Q: A phenylalanine flanked by a tyrosine and a histidine marks the binding site on this target, a heme-binding protein from Oceanospirillaceae. The starting design is an 81-residue minibinder.

Target: MTRLTDLQIRQMLSKAVEKAEEIGVQICVAVVDDGANLQGFLRMDKARLGPVDVSQRKAKTALYFHADTGDFGKVMREAHLTGIELIGGGLTGFAGGLPIRMDGEVIGGIGVSGATAEQDKEVAEYALQVLLQ

Starting design: SAKVKRIYKRGEKAFKKYPDPEYYALFLRIIKYLKKLERKADNGDASPEILKSISILRYMAKMIIKFFGGDDDDDDDDDDD

Computed backbone of the complex, before any changes:
């Protein structure tokens, strides 16, 4: 069974900060495993309080739906599914959450919050490059 | 599709066992929209965006069942037809 190692998690957190600094934003980044358990979290020094919770909800949402959280949000709005976000301890349709895939399998989720939706997603995508071989 | 029918049956069992009218209505809305998009895909409008939406909707339906139906569902997991 494929699992994220603690080294991979540390590397993903470091890559998220690296990209955030490059583009001039302050973020929180969260990584969850395939059971939605928090495996790693980092708050940049000047990140605001809301992203602490929202980054974790993005990671969980991406895991649960095997999808970019922006896509989840689009479906939620188009199908008029207000109320669904209360499930699972809180979901979010804001972009910046991505499923973590290895060998085609979703094994976790990453969530970034604190900047614009596009920037949050950019940071998350960069962090996932750790898993490219 | 056969997959939507199985999801719908599982939801009916779950909400019969654990009634929750608001989330049952939400579940039915998910099924309705899922069927709508499946028909679009079958009629030649199978864009990547529609296929992603179908996948997300299926996970949404399954998640509602899981959170309201529990793990001791009386499921018919032997669906190898």
């Amino acid at each position: 069974m494929t699992r994220l190692t603690d080294l991979q998690i540390r590397q993903m957190l470091s890559k998220a900060v690296e990209k955030a600094e490059e583009i001039g934003v302050q973020i929180c980044v969260a990584v969850v495993d395939d059971g939605a358990n928090l495996q790693g979290f980092l708050r940049m020094d000047k990140a605001r309080l809301g992203p602490v919770d929202v980054s974790q909800r993005k990671a969980k949402t991406a895991l649960y739906f095997h999808a970019d959280t922006g896509d989840f949000g689009k479906v939620m709005r188009e199908a008029h599914l207000t109320g669904i976000e209360l499930i699972g301890g809180g979901l979010t349709g804001f972009a910046g959450g991505l499923p973590i895939r290895m060998d085609g399998e979703v094994i976790g989720g990453i969530g970034v919050s604190g900047a614009t939706a596009e920037q949050d997603k950019e940071v998350a995508e960069y962090a996932l490059q750790v898993l490219l071989q | 599709s056969a997959k939507v029918k199985r999801i719908y049956k599982r939801g009916e069992k779950a909400f019969k066992k654990y009634p929750d009218p608001e989330y049952y209505a939400l579940f039915l809305r998910i099924i309705k929209y899922l069927k709508k998009l499946e028909r679009k895909a079958d009629n030649g409008d199978a864009s990547p965006e529609i296929l992603k939406s179908i996948s997300i909707l299926r996970y949404m339906a399954k998640m509602i069942i899981k959170f309201f139906g529990g793990d001791d569902d009386d499921d018919d997991d032997d669906d190898d037809d």

How do they meet?

A: The binder's second and third helices lie against that phenylalanine, F65, and the target's nearby helices and loops. Every structure here, like every gain, loss or tie, is a computational estimate. Each step mutates the working design, the best binder so far.

Q: Take I56E with F67L. Binder I56 rests against target A67, D71, F72 and V75, and binder F67 against I87 and G88. Is this a predicted downgrade?

A: Yes, a large one, with no reliable bound arrangement. Glutamate brings a negative charge to a mostly nonpolar patch beside target D71, a plausible cause, though F67L may contribute.

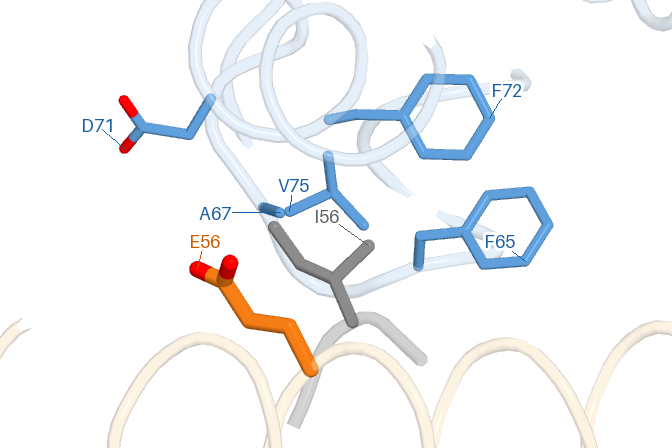
I56E beside target D71, F72 and V75, with the old side chain gray, the new one orange and target residues blue. Throughout, dashed lines are the polar contacts of just the one model drawn; the text counts only contacts that most of the models share.

Q: Binder R29 hydrogen-bonds to the backbone of target H80, and Y33 lies against E78 and A79. Is R29E with Y33I predicted to bind more tightly?

A: No, less tightly. E29 only grazes target L81, and I33 grazes A79 and L81, although binder I64 gains contact with I84. Glutamate cannot donate arginine's hydrogen bond, which may explain part of the loss.

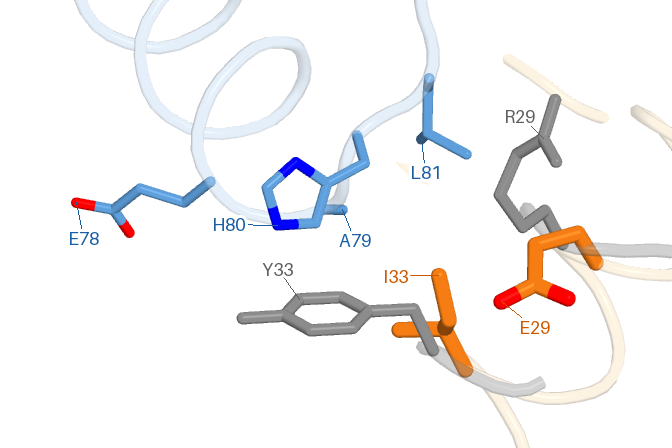
R29E and Y33I near target E78, A79, H80 and L81.

Q: Does Y33L with F68V hurt predicted binding? Binder Y33 meets target E78 and A79, and F68 meets I87.

A: No, it is essentially neutral, and the working design stays. L33 just brushes A79, V68 has no lasting partner, and binder M63 and F67 lose target L91 and G88, respectively. The contacts alone do not explain the tie, but neither replaced ring appears essential.

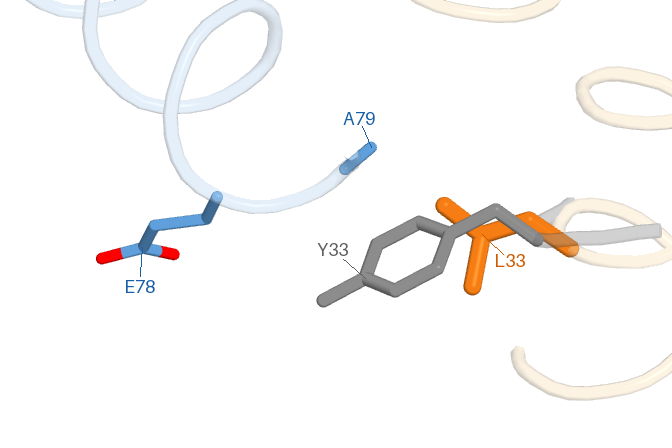
Y33L beside target E78 and A79.

Q: Binder K52 forms a salt bridge with target D71, next to I56 on its patch around F72. Should K52R with I56S count as a downgrade?

A: Yes, a severe predicted one, with no trustworthy placement on the target. Arginine keeps the positive charge, so suspicion falls more on serine, which is too small and polar to replace isoleucine's hydrophobic contact.

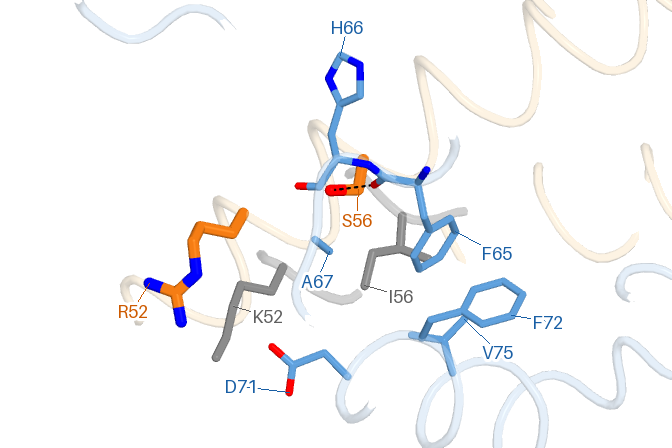
I56S and K52R near target A67, D71, F72 and V75.

Q: Binder I30 touches target L81, and L57 touches V75. Does I30G with L57G tighten modelled binding?

A: No, it weakens it greatly, and the complex becomes uncertain. Glycine removes both hydrophobic side chains and tends to destabilize helices, so the binder's fold could suffer along with its interface.

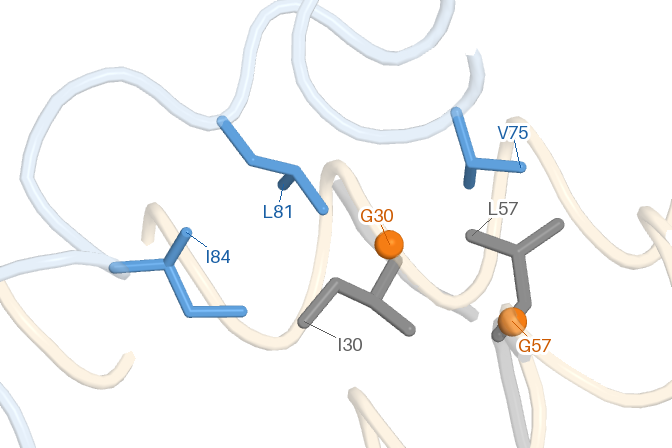
I30G and L57G near target V75, L81 and I84.

Q: Binder Y23 hydrogen-bonds to the backbone of target G83 and leans on I87, while L26 contacts L81 and I84. Before I order Y23F with L26F, is it expected to hurt?

A: Yes, predicted binding suffers. F23 lacks the hydroxyl for that bond and hardly reaches I87. F26 meets L81, T82 and G83 but leaves I84, which binder I64 picks up. Either the missing bond or the shifted packing could be responsible.

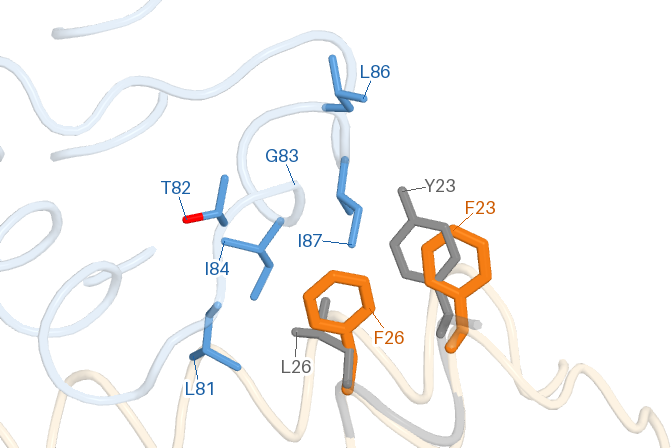
L26F and Y23F near target L81, G83, I84 and I87.

Q: What about Y33I with M60F? Binder Y33 borders target E78 and A79, and M60 nestles among F65, F72, V75, M76, L81 and I84. Is that a downgrade?

A: Yes, a large one in the prediction, with no dependable docking. The earlier Y33I variant still docked, which points toward M60F. A rigid ring may not fit where flexible methionine does.

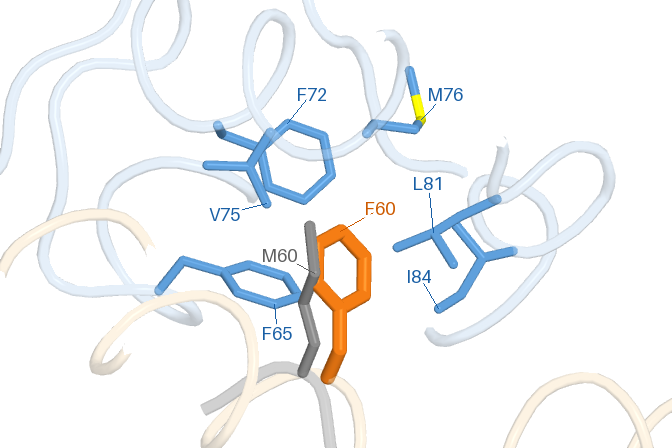
M60F among target F65, F72, V75, M76, L81 and I84.

Q: R29H changes the binder's link to the target H80 backbone, and I56V shortens the side chain against F72 and V75. Is the predicted grip tighter?

A: No, far weaker, and no binding geometry is convincing. Valine is only one carbon smaller than isoleucine, so that patch may demand a close fit, but histidine's shorter reach could also matter.

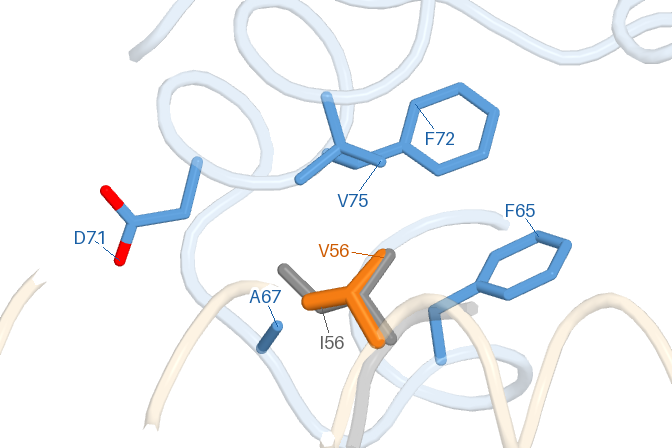
I56V beside target A67, D71, F72 and V75.

Q: At those same binder positions, facing target H80 and the F72 patch, does R29Q with I56Y harm computed binding?

A: Yes, badly, and the binder's position is again unresolved. Tyrosine may crowd a space suited to isoleucine, though this pair cannot separate that from the loss of arginine.

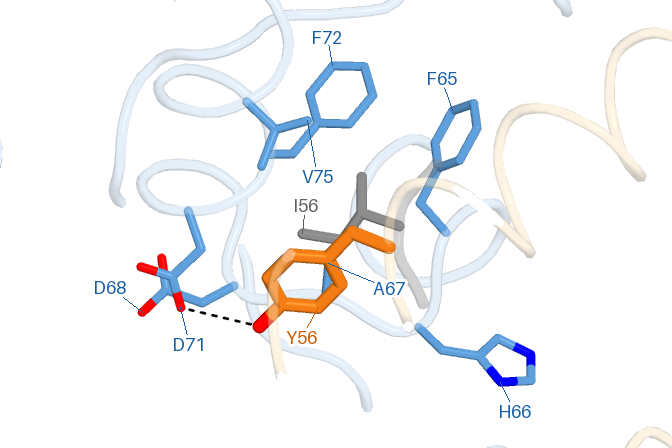
I56Y near target A67, D71, F72 and V75.

Q: Is Y23Q with L26I a modelled downgrade? Binder Y23 holds target G83 and I87, and L26 holds L81 and I84.

A: Yes. Q23 makes only glancing contact with G83, and I26 meets G83 in place of its former partners, while binder I64 gains I84. Glutamine can donate a hydrogen bond, but apparently lacks tyrosine's reach or shape here.

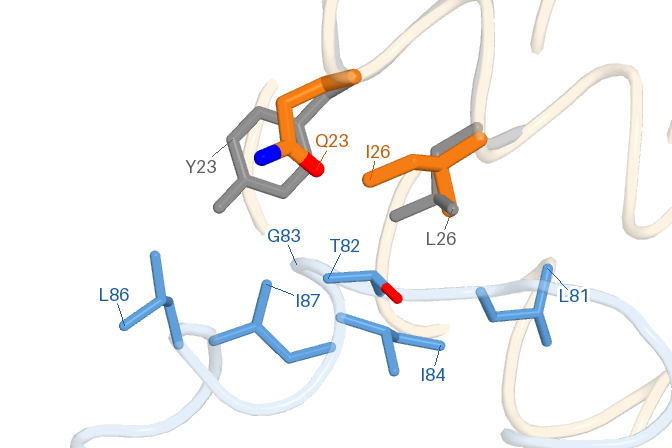
L26I and Y23Q near target L81, G83, I84 and I87.

Q: Binder Y59 lies against target F65 and H66 and hydrogen-bonds to H66, a helical turn from I56 on the F72 patch. Should I expect tighter binding from I56N with Y59W?

A: No, predicted binding is much weaker, with no credible complex. Asparagine puts a polar amide on a largely greasy surface, while tryptophan adds bulk and removes the hydroxyl. Either could disrupt the fit.

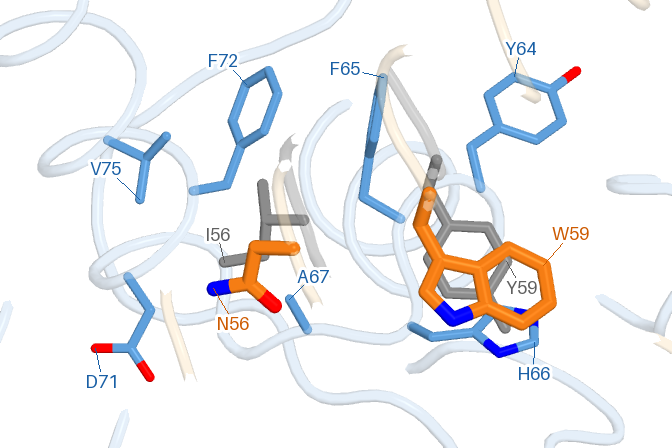
I56N and Y59W near target F65, H66, F72 and V75.

Q: Does M60F with F68W hurt? Binder M60 fills the hollow around target F72 and M76, and F68 touches I87.

A: Yes, computed binding drops sharply, and the placement cannot be trusted. M60F now gives this result with different partners, strengthening the inference that the hollow does not suit a ring.

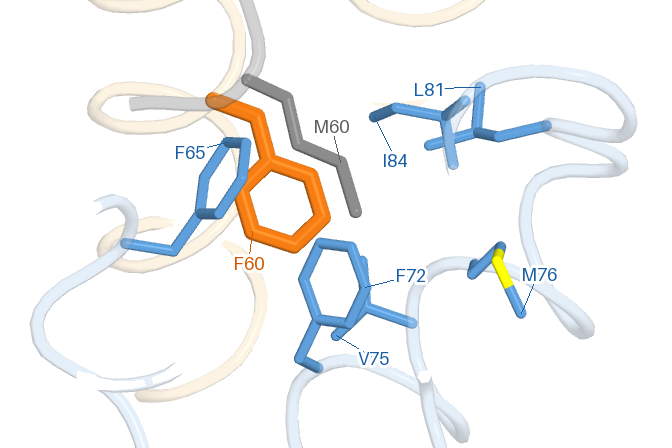
M60F surrounded by target F65, F72, V75, M76, L81 and I84.

Q: Binder L57 contacts target V75, and M63 contacts Y64, F65, I87 and L91. Is L57P with M63Y a predicted downgrade?

A: Yes. Y63 keeps methionine's partners, but P57 scarcely reaches V75. Binder Y33 gains V75 and a hydrogen bond to E78, while the Y23 bond to target G83 and the K52 salt bridge to D71 disappear. Proline may distort the third helix, so this says little against a ring at 63.

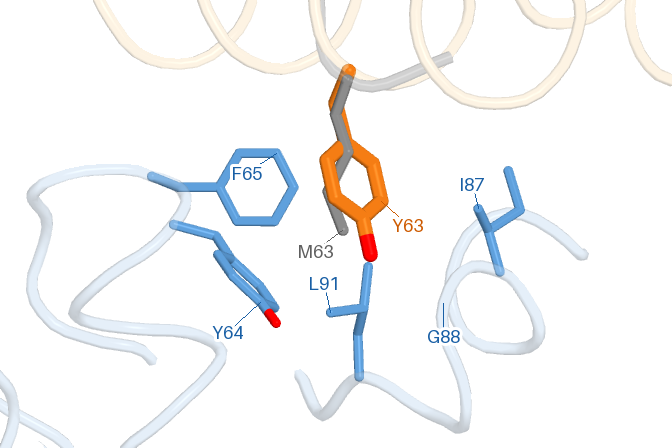
M63Y beside target Y64, F65, I87, G88 and L91.

Q: Does Y59F with M60E bind more tightly? Binder Y59 pairs with target F65 and H66, and M60 occupies the neighboring hollow.

A: No, far less tightly by prediction, with no clear bound orientation. Burying glutamate among hydrophobic residues is probably costly, and phenylalanine also lacks the hydroxyl for bonding to H66.

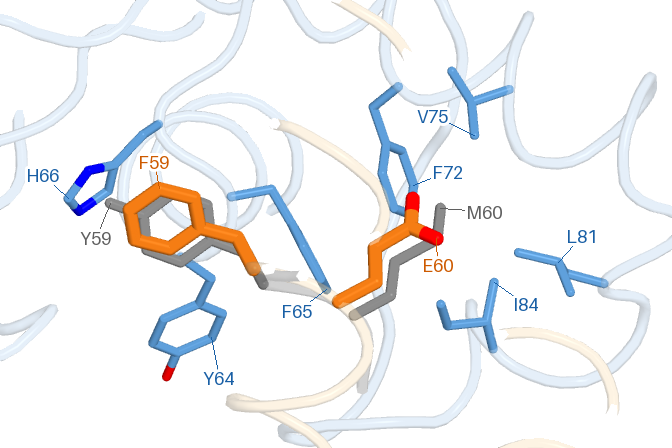
M60E and Y59F near target F65, H66, F72, L81 and I84.

Q: Binder L26 sits against target L81 and I84, and R29 bonds to the H80 backbone. Is L26M with R29Q harmful?

A: Yes, modelled binding suffers. M26 meets G83 and I84, while Q29 touches L81 and bonds to the A79 backbone instead. Binder Y23 loses its bond to G83, suggesting a poorer fit along this loop. Since this R29Q variant still docks, I56Y looks the likelier cause of that earlier pair's large drop.

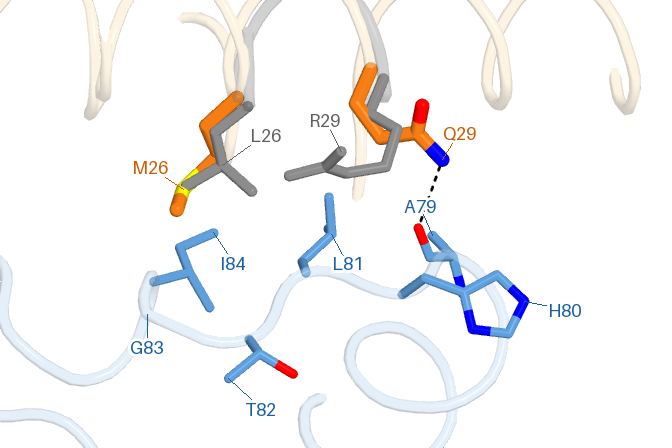
L26M and R29Q near target A79, H80, L81, G83 and I84.

Q: Would Y23R with L26A be a downgrade, given that binder Y23 engages target G83 and I87, and L26 covers L81 and I84?

A: Yes, a large predicted one. R23 finds no stable partner, A26 only skims L81, and binder M63 loses target L91. Alanine is probably too short to cover the loop, and arginine does not take over tyrosine's role.

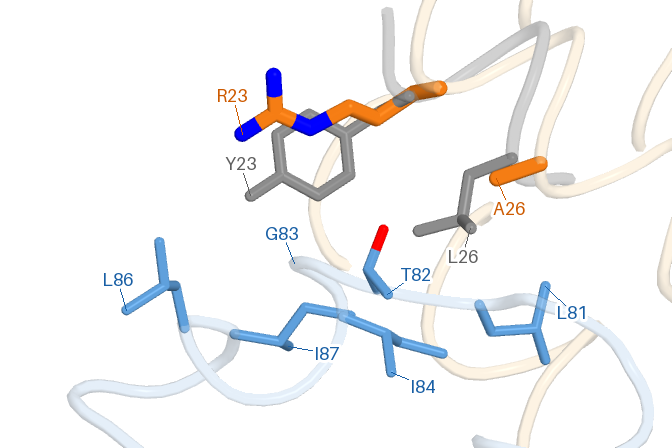
L26A and Y23R near target L81, G83, I84 and I87.

Q: Binder M63 touches target Y64, F65, I87 and L91, and binder F67 touches I87 and G88. Is M63F with F67Q predicted to bind more tightly?

A: Yes, more tightly, and both mutations enter the working design. F63 keeps methionine's partners and adds G88, while Q67 stays against I87. The ring may fill this aromatic and aliphatic surface more fully, with glutamine suiting the loop's edge, but neither earns the credit alone.

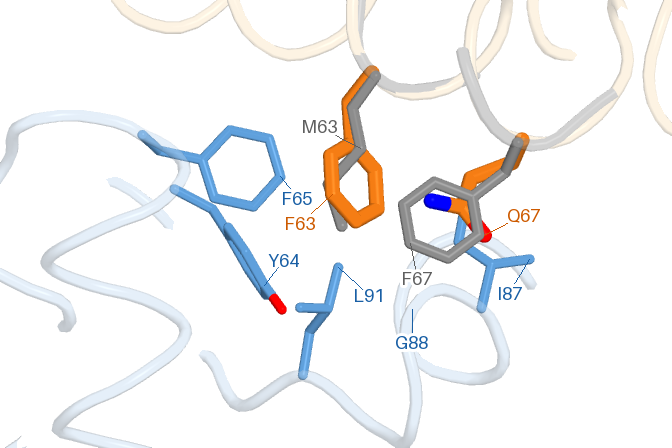
M63F and F67Q near target Y64, F65, I87, G88 and L91.

Q: Binder A14, in the first helix, has no regular target contact, and binder I64 lightly brushes I84 and I87. Does A14V with I64V hurt?

A: No, it helps predicted binding, and both are carried forward. V14 still has no steady partner, V64 keeps the same faint contacts, and binder L26 gains target G83. These contacts hardly explain the gain, which might come from altered packing between the binder's helices.

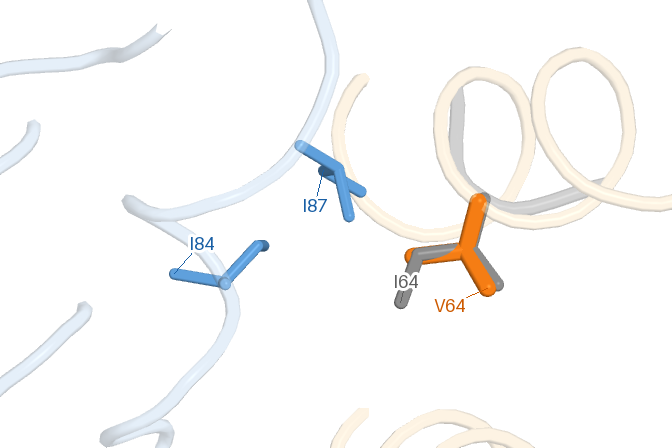
I64V beside target I84 and I87.

Q: Binder Y23 now both bonds to and rests on target G83 while touching I87, and Y33 meets E78 and A79. Is Y23D with Y33F a downgrade?

A: Yes, the prediction is worse, so neither is kept. F33 retains its partners, but D23 loses touch with the target. Binder L26 loses G83, and Q67 loses a hydrogen bond it makes to the G88 backbone in the working design. Short, charged aspartate seems the likelier cause.

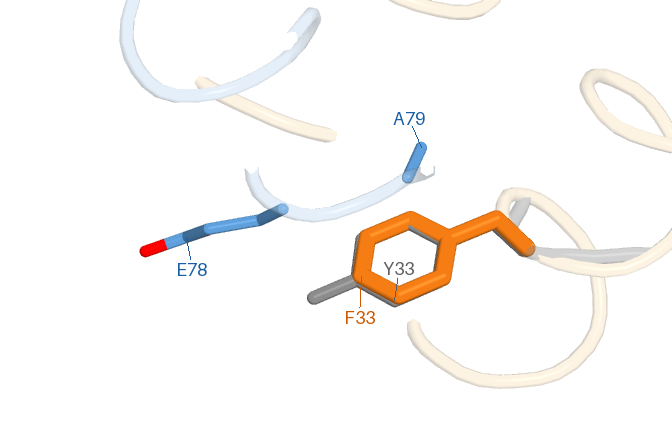
Y33F beside target E78 and A79.

Q: Which design comes out best overall?

A: The one carrying A14V, M63F, I64V and F67Q, predicted to be far better than the start, with a confidently modelled interface.

Final design: SAKVKRIYKRGEKVFKKYPDPEYYALFLRIIKYLKKLERKADNGDASPEILKSISILRYMAKFVIKQFGGDDDDDDDDDDD

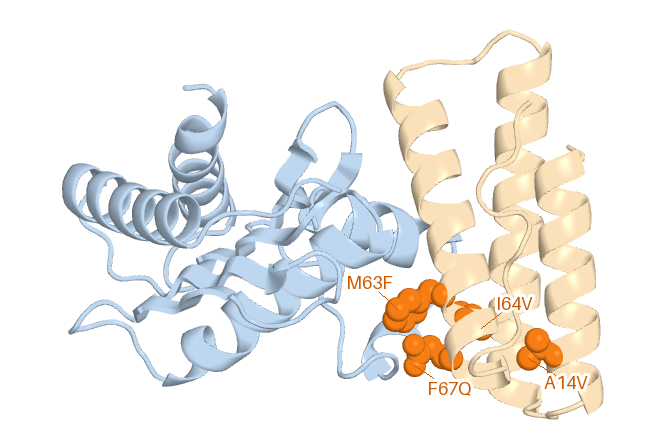
The whole final complex, with the target pale blue, the binder pale orange and side chains that differ from the start as orange spheres.

Q: What does this target want from a binder?

A: The predictions favor a closely fitted hydrophobic center, with binder I56 against target F72 and V75 and flexible M60 in the hollow beside them. Every variant changing either fares far worse, although each carries a second mutation. Binder L26, I30 and L57 extend that nonpolar contact over target L81, I84 and V75. Binder F63 against target Y64, F65 and L91 is favored together with Q67 by I87 and G88, as is the valine pair at binder 14 and 64.

Around the center, the favored design keeps precise polar links: binder Y23 to the target G83 backbone, R29 to the H80 backbone, Y59 to H66, and K52 to D71. Binder E49 also forms a salt bridge with target K74, though it lies near the like-charged E78. Binder positions 33 and 68 appear more forgiving.

The predictions argue against charge, polarity or a change of size at binder 56, a ring or charge at 60, replacing Y23 and L26, and putting glycine or proline in the contacting helices.